Designing a minibinder for a halobacterial DUF211 protein

The target is a DUF211 domain-containing protein from Halobacteria.

Target sequence: MAPIRRLVLDVLKPHSPSTVEFAREVAASTGVAGVNTTLLETDREVQNLRIIAEGEDIDVDEVERRIGDLGGTVHSIDEVVAGERLVEYRDQPQDWSPS

Starting binder sequence: RSEEEAFREALPIMERIFREYAERYGVPEERLREMLSSSRFRLFNLVSVRKALAMGIEPGDPRFDEWYERDGERLFLSFLR

Here is the predicted structure of the unmutated complex.
Amino acid sequence: MAPIRRLVLDVLKPHSPSTVEFAREVAASTGVAGVNTTLLETDREVQNLRIIAEGEDIDVDEVERRIGDLGGTVHSIDEVVAGERLVEYRDQPQDWSPS
Amino acid sequence: RSEEEAFREALPIMERIFREYAERYGVPEERLREMLSSSRFRLFNLVSVRKALAMGIEPGDPRFDEWYERDGERLFLSFLR
């Protein structure tokens, strides 16, 4: 079974707990070596976060459970990198399109 | 069109999905109304609209309804957790 090396999550959270606490909690997940959490939007009741987790063998279920325990909701998993070799997403400029 | 306009067109779709799932899972009307009025429901759907528009999928496109039906199931189930 190929290991999960990187997750990019779109997450909704209540105003509490803070973005810092979300980052720390996700980083404590099994197989996560580092986390970047970016606040994308804030309104009166809910905040939208982009969470990037990287590691050698991320426990995706644990990451999602920890987010849920803090009152967060995973909207989508926007990027997944799996396997022994890291494959990076690169923006594809329009001029790279075959059409 | 505008994000707000697309959001208004998406809401009836999501409400239909939620009513269908509420019947299937035996969720009472009072609880359903709480779900539909929640901030989680509103912002989740707004994010879904943004992602659809970023991919060039607008209201009226058949892909728009399919996009929303898929997200609606996931959102509804998240309330039952």

Every structure and binding effect described here is computed, not measured.

1. The first round changes lysine 51 to tyrosine in the binder's third helix, and predicted binding is reduced. Lys51 forms salt bridges with target Asp10 and Asp78 and rests against Asp10 and His75. Tyrosine keeps that packing but offers the aspartates only hydrogen bonds, suggesting that this acidic patch prefers a positive charge. The starting design remains the incumbent.

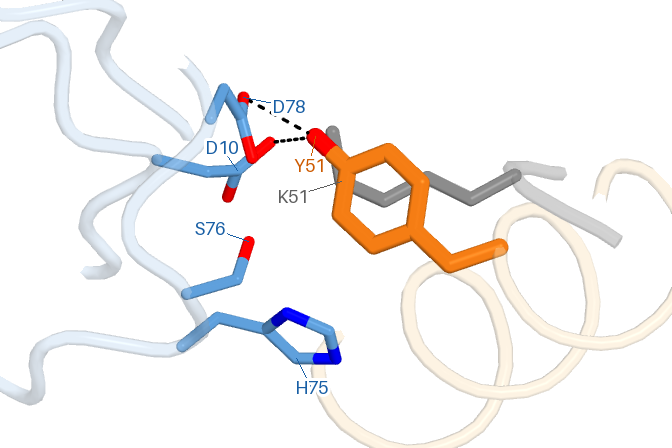
Lysine 51 to tyrosine, with the old side chain gray, the new one orange, and target Asp10, His75, Ser76 and Asp78 blue. Only one of the repeated predictions is pictured each time, with dashes for its possible hydrogen bonds; a bond that most other predictions lack is treated as absent in the text.

2. Arginine 81 to glutamate, at the binder's C-terminal end, is predicted to be neutral. Arg81 only grazes target Gly68, and glutamate finds no lasting partner. Elsewhere, binder Ser39 gains a hydrogen bond to the target's Glu45 backbone, and binder Leu43 meets target Gln47, without evident benefit. The substitution is not kept.

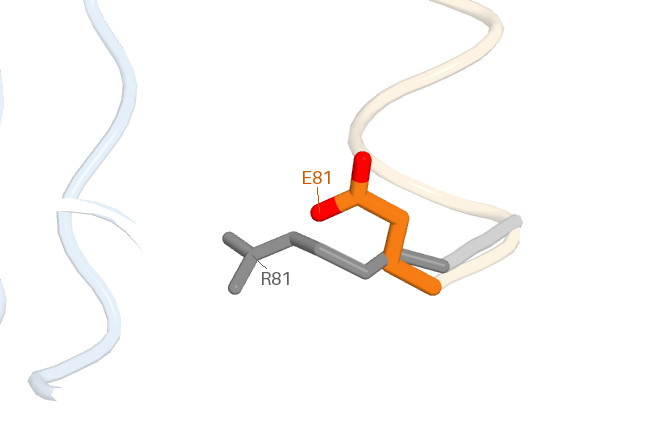
Arginine 81 to glutamate, with the old binder superimposed on the new pose and no target residue near enough to draw.

3. With serine 39 to histidine in helix 3, the design is less likely to bind, by the model. Ser39 lies against target Glu45. Histidine keeps that contact and adds packing and a hydrogen bond with target Arg44. These gains do not explain the decline, and the incumbent stands.

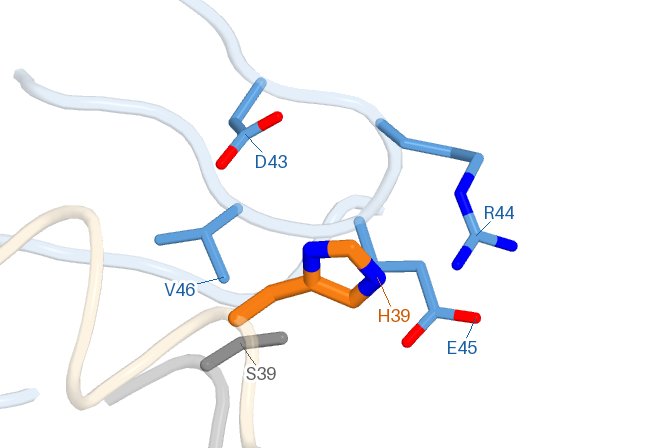
Serine 39 to histidine beside target Asp43, Arg44, Glu45 and Val46.

4. Phenylalanine 44 to leucine and lysine 51 to tyrosine, both in helix 3, are together predicted to be very harmful. In the incumbent, Phe44 covers target Leu12, Thr73 and His75, while Lys51 pairs with the target's aspartates. The variant cannot be placed reliably on the target. Tyrosine alone does less damage in round 1, so losing the aromatic ring at 44 probably adds to the cost. Both are discarded.

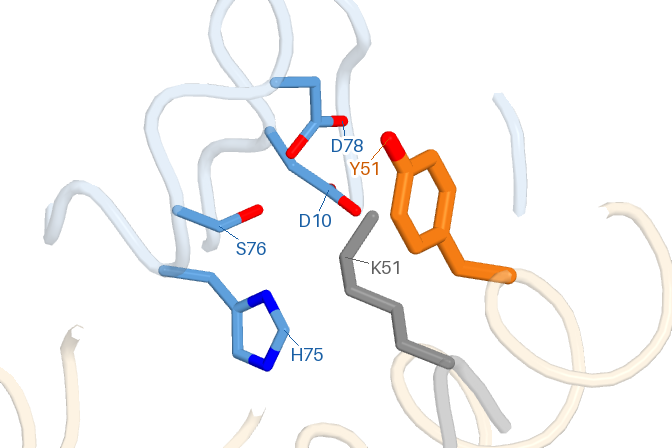
Lysine 51 to tyrosine, one of this round's substitutions, near target Asp10, His75, Ser76 and Asp78.

5. Arginine 40 to histidine and leucine 43 to methionine, again in helix 3, are jointly predicted to be beneficial. Arg40 only brushes target Leu12, Val46 and Thr73, whereas histidine settles against Leu12 and Thr73. Met43 retains leucine's contacts with target Leu12 and Val46 and extends to Glu41 and Asp43. Fuller packing around this nonpolar patch may explain the gain, though neither substitution is tested alone. The pair enters the new incumbent.

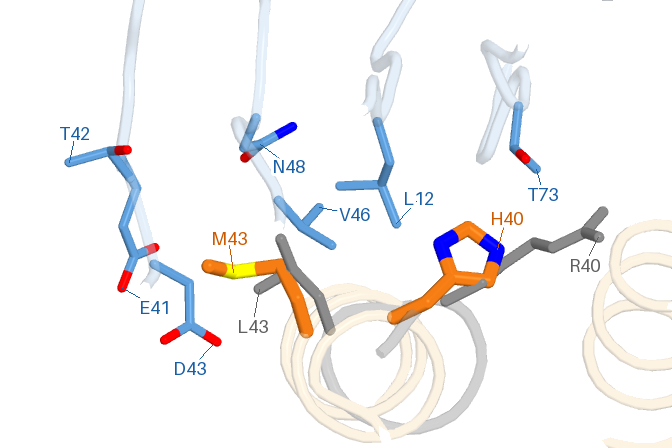
Leucine 43 to methionine and arginine 40 to histidine, with target Leu12, Glu41, Thr42, Asp43, Val46, Asn48 and Thr73.

6. Arginine 50 to asparagine comes with lysine 51 to threonine, and predicted binding is sharply reduced. These helix 3 neighbors supply the incumbent's salt bridges, Arg50 to target Glu41 and Lys51 to target Asp10 and Asp78. With short, uncharged replacements, no dependable bound arrangement emerges, plausibly because the charge pairing is gone. Neither is retained.

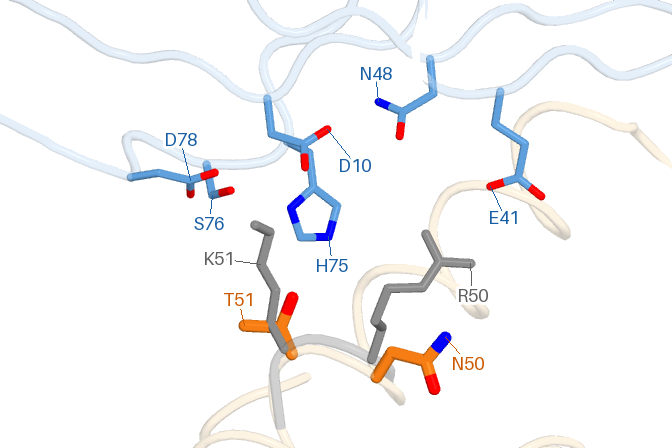
Lysine 51 to threonine and arginine 50 to asparagine, overlaid on the earlier design's pose near target Asp10, Glu41, His75 and Asp78.

7. Phenylalanine 44 to methionine is predicted to be harmless. Methionine keeps the packing against target Leu12 and the backbone hydrogen bond to His75, but gives up packing with Thr73 and His75. Binder Leu75 now meets target His75, which may compensate. With no clear gain, the incumbent keeps Phe44.

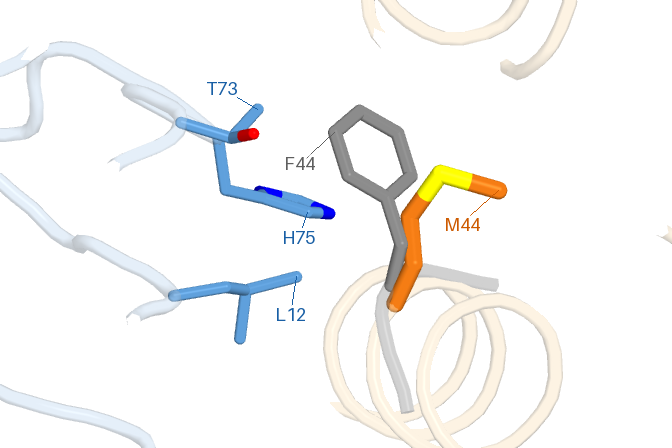
Phenylalanine 44 to methionine beside target Leu12, Thr73 and His75.

8. Histidine 40 to methionine is predicted to be helpful. Histidine sits against target Leu12 and Thr73, while methionine contacts Leu12 and Val46. A flexible, nonpolar side chain probably suits those aliphatic residues better than a polar ring does. As the only substitution, Met40 earns the credit and joins the incumbent.

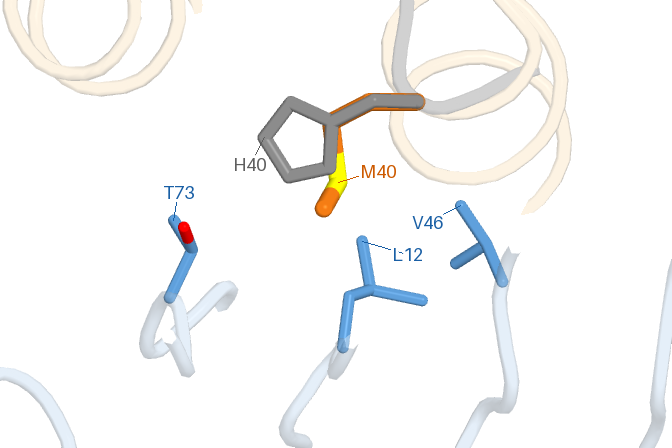
Histidine 40 to methionine with target Leu12, Val46 and Thr73.

9. Combining phenylalanine 44 to alanine with arginine 81 to lysine is predicted to be deleterious. Alanine preserves the backbone hydrogen bond to target His75 but loses the ring's packing against Leu12, Thr73 and His75. Lys81 gives up faint contacts with target Gly68, Gly72 and Thr73. Since position 81 tolerates even a charge reversal in round 2, the missing bulk at 44 is the likelier cause. Both are dropped.

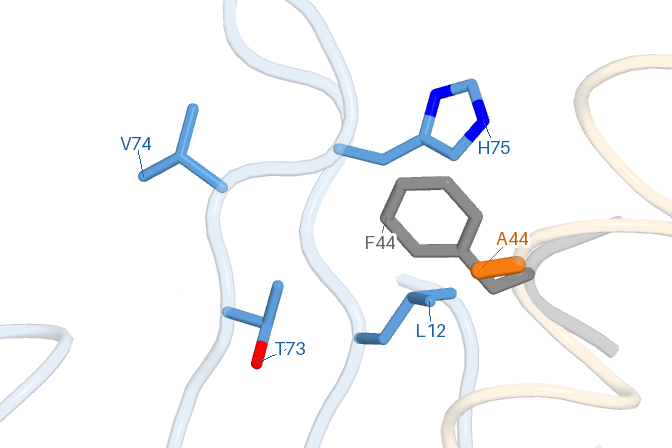
Phenylalanine 44 to alanine near target Leu12, Thr73, Val74 and His75.

10. Serine 48 to asparagine in helix 3 and arginine 74 to methionine in helix 4 make the design much less likely to bind, by the model. Asn48 keeps a backbone hydrogen bond to target His75 but trades serine's side-chain bond for packing. Met74 loses arginine's hydrogen bonds to the target backbone at Val74 and His75, and binder Phe44 leaves target Thr73. The lost polar contacts may matter, but their contributions cannot be separated. The incumbent holds.

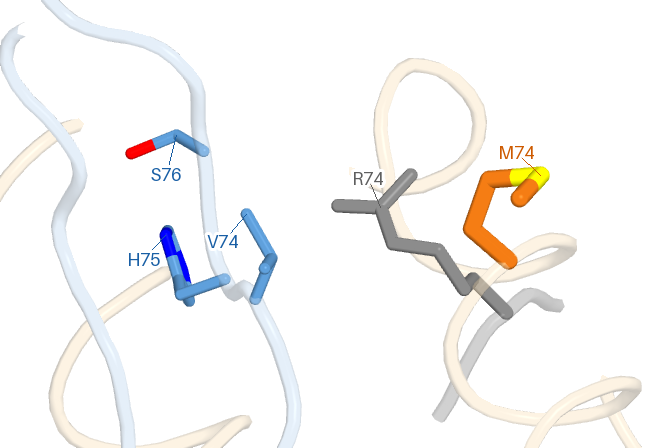
Arginine 74 to methionine beside target Val74, His75 and Ser76.

11. Valine 47 to threonine, in helix 3, is predicted to be harmful. Both side chains lean on target His75, so the contacts alone offer no explanation. Threonine has nearly valine's shape with a hydroxyl replacing a methyl, and burying that polar group without a partner may be costly. Val47 stays.

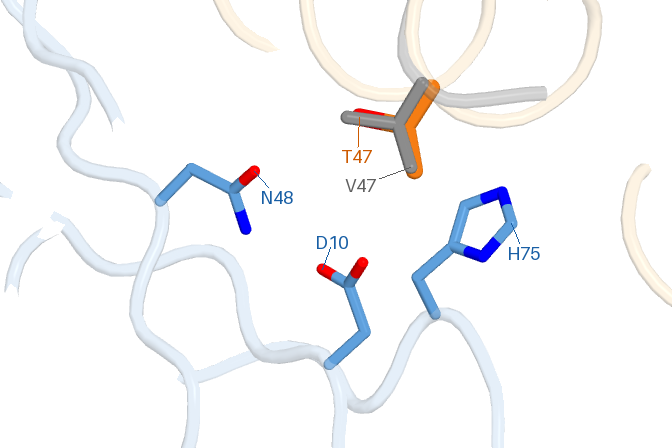
Valine 47 to threonine near target Asp10, Asn48 and His75.

12. This round pairs leucine 46 to arginine in helix 3 with aspartate 71 to leucine in helix 4, and predicted binding is improved. Position 46 only skims target Glu41 either way. Leu71 packs against target His75, which aspartate hardly reaches, and binder Arg74 now packs there too. Backbone hydrogen bonds from binder Ser48 to target His75 and between binder Arg74 and target Val74 disappear. Better enclosure of the histidine may outweigh those losses, although Arg46 could also help by adding positive charge near an acidic surface. Both are carried forward.

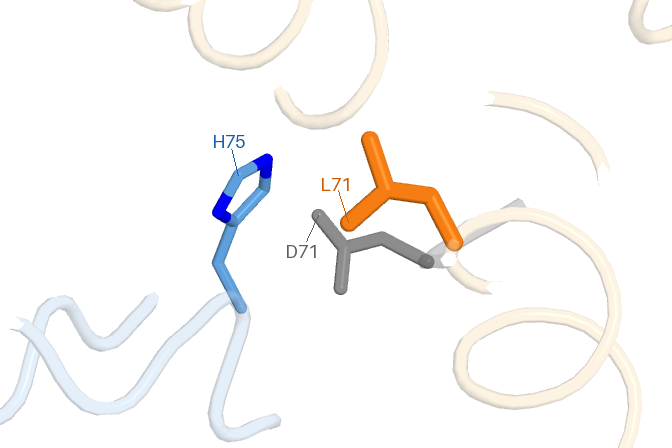
Aspartate 71 to leucine next to target His75.

13. Serine 48 to leucine is predicted to be strongly deleterious. Ser48 hydrogen bonds to target His75, and with leucine there the model finds no convincing placement for the binder. Leucine lacks the hydroxyl and is considerably larger, so both a lost bond and crowding are plausible causes. The incumbent keeps serine.

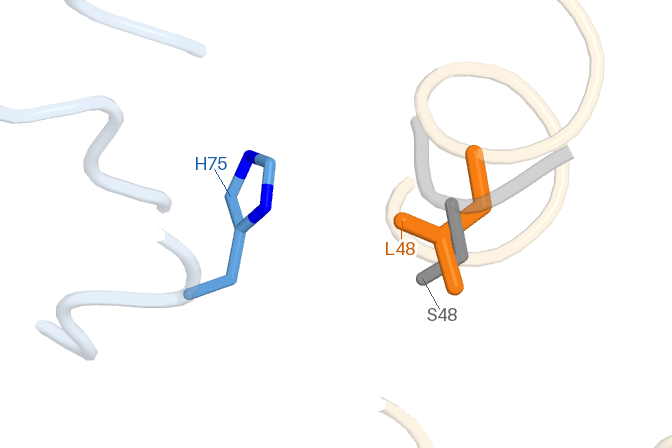
Serine 48 to leucine next to target His75.

14. With leucine 75 to phenylalanine and serine 78 to leucine in the binder's helix 4, predicted binding is reduced. Phe75 turns a glancing contact with target Thr73 into packing, while position 78 remains marginal. Some backbone hydrogen bonds return, but binder Met43, Phe44 and Leu71 lose their packing with target Leu12, Thr73 and His75, respectively. Extra bulk at the edge may unsettle the center, and the pair is set aside.

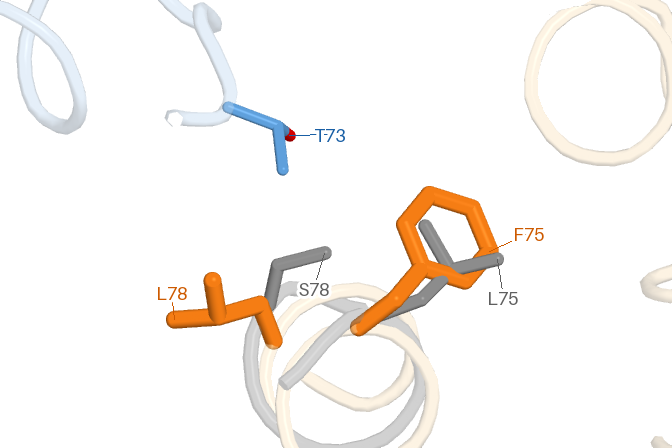
Serine 78 to leucine and leucine 75 to phenylalanine beside target Thr73.

15. Valine 47 to methionine plus serine 78 to phenylalanine is predicted to be very harmful. Met47 reaches beyond target His75 to Asp10, Leu12 and Asn48, and Phe78 lies across target Gly71, Gly72 and Thr73. However, binder Arg74 stops packing against target His75, binder Arg81 loses a hydrogen bond to the target's Gly72 backbone, and the binder's positively charged Lys51 and Arg50 draw close. The larger side chains may displace useful neighbors. Neither is adopted.

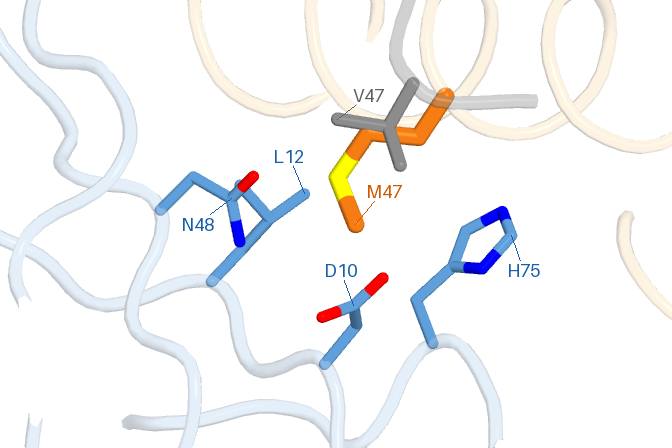
Valine 47 to methionine among target Asp10, Leu12, Asn48 and His75.

16. Tyrosine 21 to phenylalanine in helix 1 accompanies valine 47 to isoleucine, and predicted binding is essentially unchanged. Neither residue at 21 has a lasting target contact. Ile47 adds target Leu12 and Asn48 to valine's contact with His75, but binder Arg74 and Arg81 lose the same contacts as in round 15. Gains and losses may cancel, and the incumbent remains.

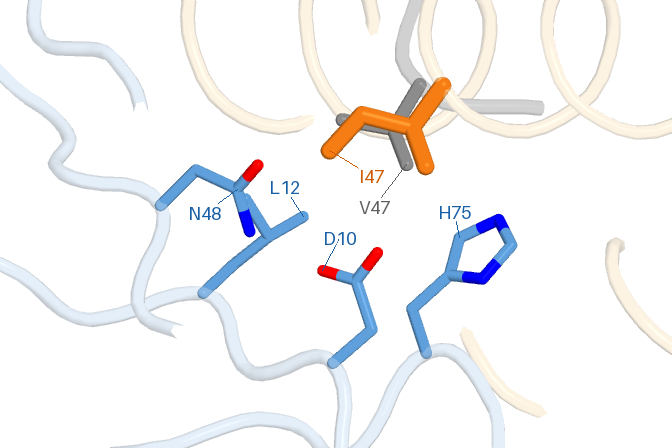
Valine 47 to isoleucine with target Asp10, Leu12, Asn48 and His75.

17. Valine 47 to isoleucine returns with leucine 77 to aspartate in helix 4, a combination predicted to be neutral. Position 77 stays clear of the interface. Ile47 again meets target Leu12, Asn48 and His75, binder Ser39 picks up target Val46, and binder Arg74 loses its packing with target His75. Isoleucine thus appears tolerated without offering an advantage, and neither substitution is kept.

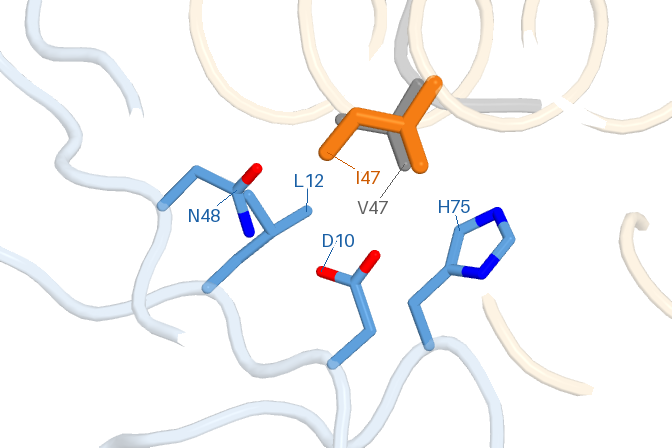
Valine 47 to isoleucine in this round's variant, near target Asp10, Leu12, Asn48 and His75.

18. Arginine 42 to lysine in helix 3 and leucine 71 to methionine leave the design less likely to bind, by the model. Position 42 has no persistent target partner before or after. Met71 still contacts target His75, but binder Arg74 trades its packing there for a hydrogen bond to the target's Val74 backbone. That trade also occurs in the neutral round 16, so the contacts do not settle the cause. Both are discarded.

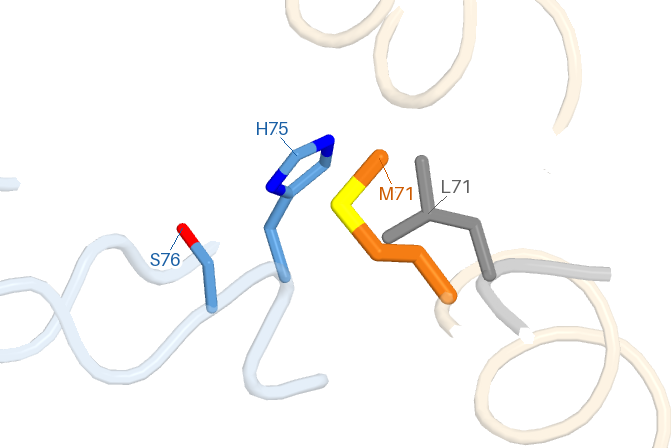
Leucine 71 to methionine beside target His75 and Ser76.

19. Methionine 40 to arginine with leucine 71 to tyrosine is predicted to be highly deleterious. Met40 nestles against target Leu12, Lys13 and Val46, whereas arginine only grazes Val46 and Thr73. Tyr71 maintains contact with target His75, but binder Arg74 loses its packing there and binder Arg81 its bond to target Gly72. Lost nonpolar packing at 40 would agree with rounds 5 and 8, though tyrosine may share the blame. The incumbent is retained.

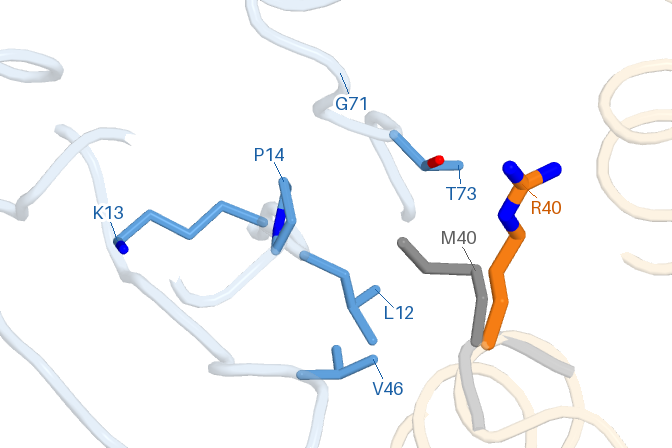
Methionine 40 to arginine near target Leu12, Lys13, Pro14, Val46, Gly71 and Thr73.

The best design overall is the incumbent from round 12. It differs from the start by arginine 40 to methionine, leucine 43 to methionine, leucine 46 to arginine and aspartate 71 to leucine. Its predicted binding is greatly improved, and its interface is modelled with confidence.

Final binder sequence: RSEEEAFREALPIMERIFREYAERYGVPEERLREMLSSSMFRMFNRVSVRKALAMGIEPGDPRFDEWYERLGERLFLSFLR

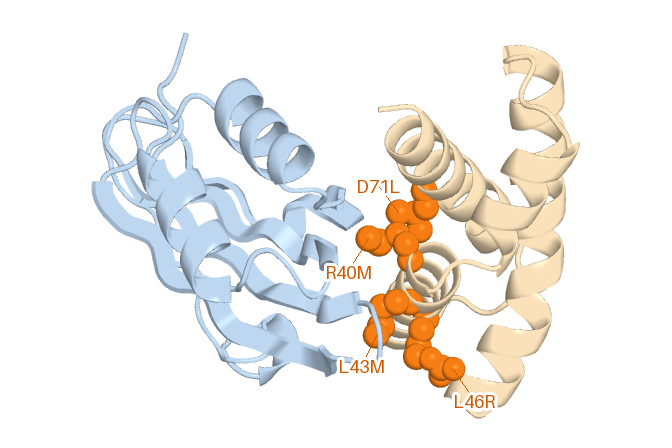
The final complex, with the target pale blue, the binder pale orange and side chains that differ from the start shown as orange spheres.

The predictions favor a binder whose helix 3 covers target Leu12 and Val46 with nonpolar side chains. Methionine is the best residue tried at binder position 40, and Met43 belongs to a helpful pair. Position 44 appears to need substantial hydrophobic bulk, from phenylalanine or methionine. Farther along, the model favors long, positive side chains: Arg50 facing target Glu41, and Lys51 facing target Asp10 and Asp78.

Around target His75, the predictions favor a close fit, with valine or isoleucine at binder position 47, a small hydrogen-bonding serine at 48, and Leu71 and Arg74 from helix 4. They disfavor histidine at 39, threonine at 47, larger residues at 48 and loss of charge at 51. Combinations that enlarge position 78 also fare poorly, a reminder that new contacts in a model can come at the expense of existing ones.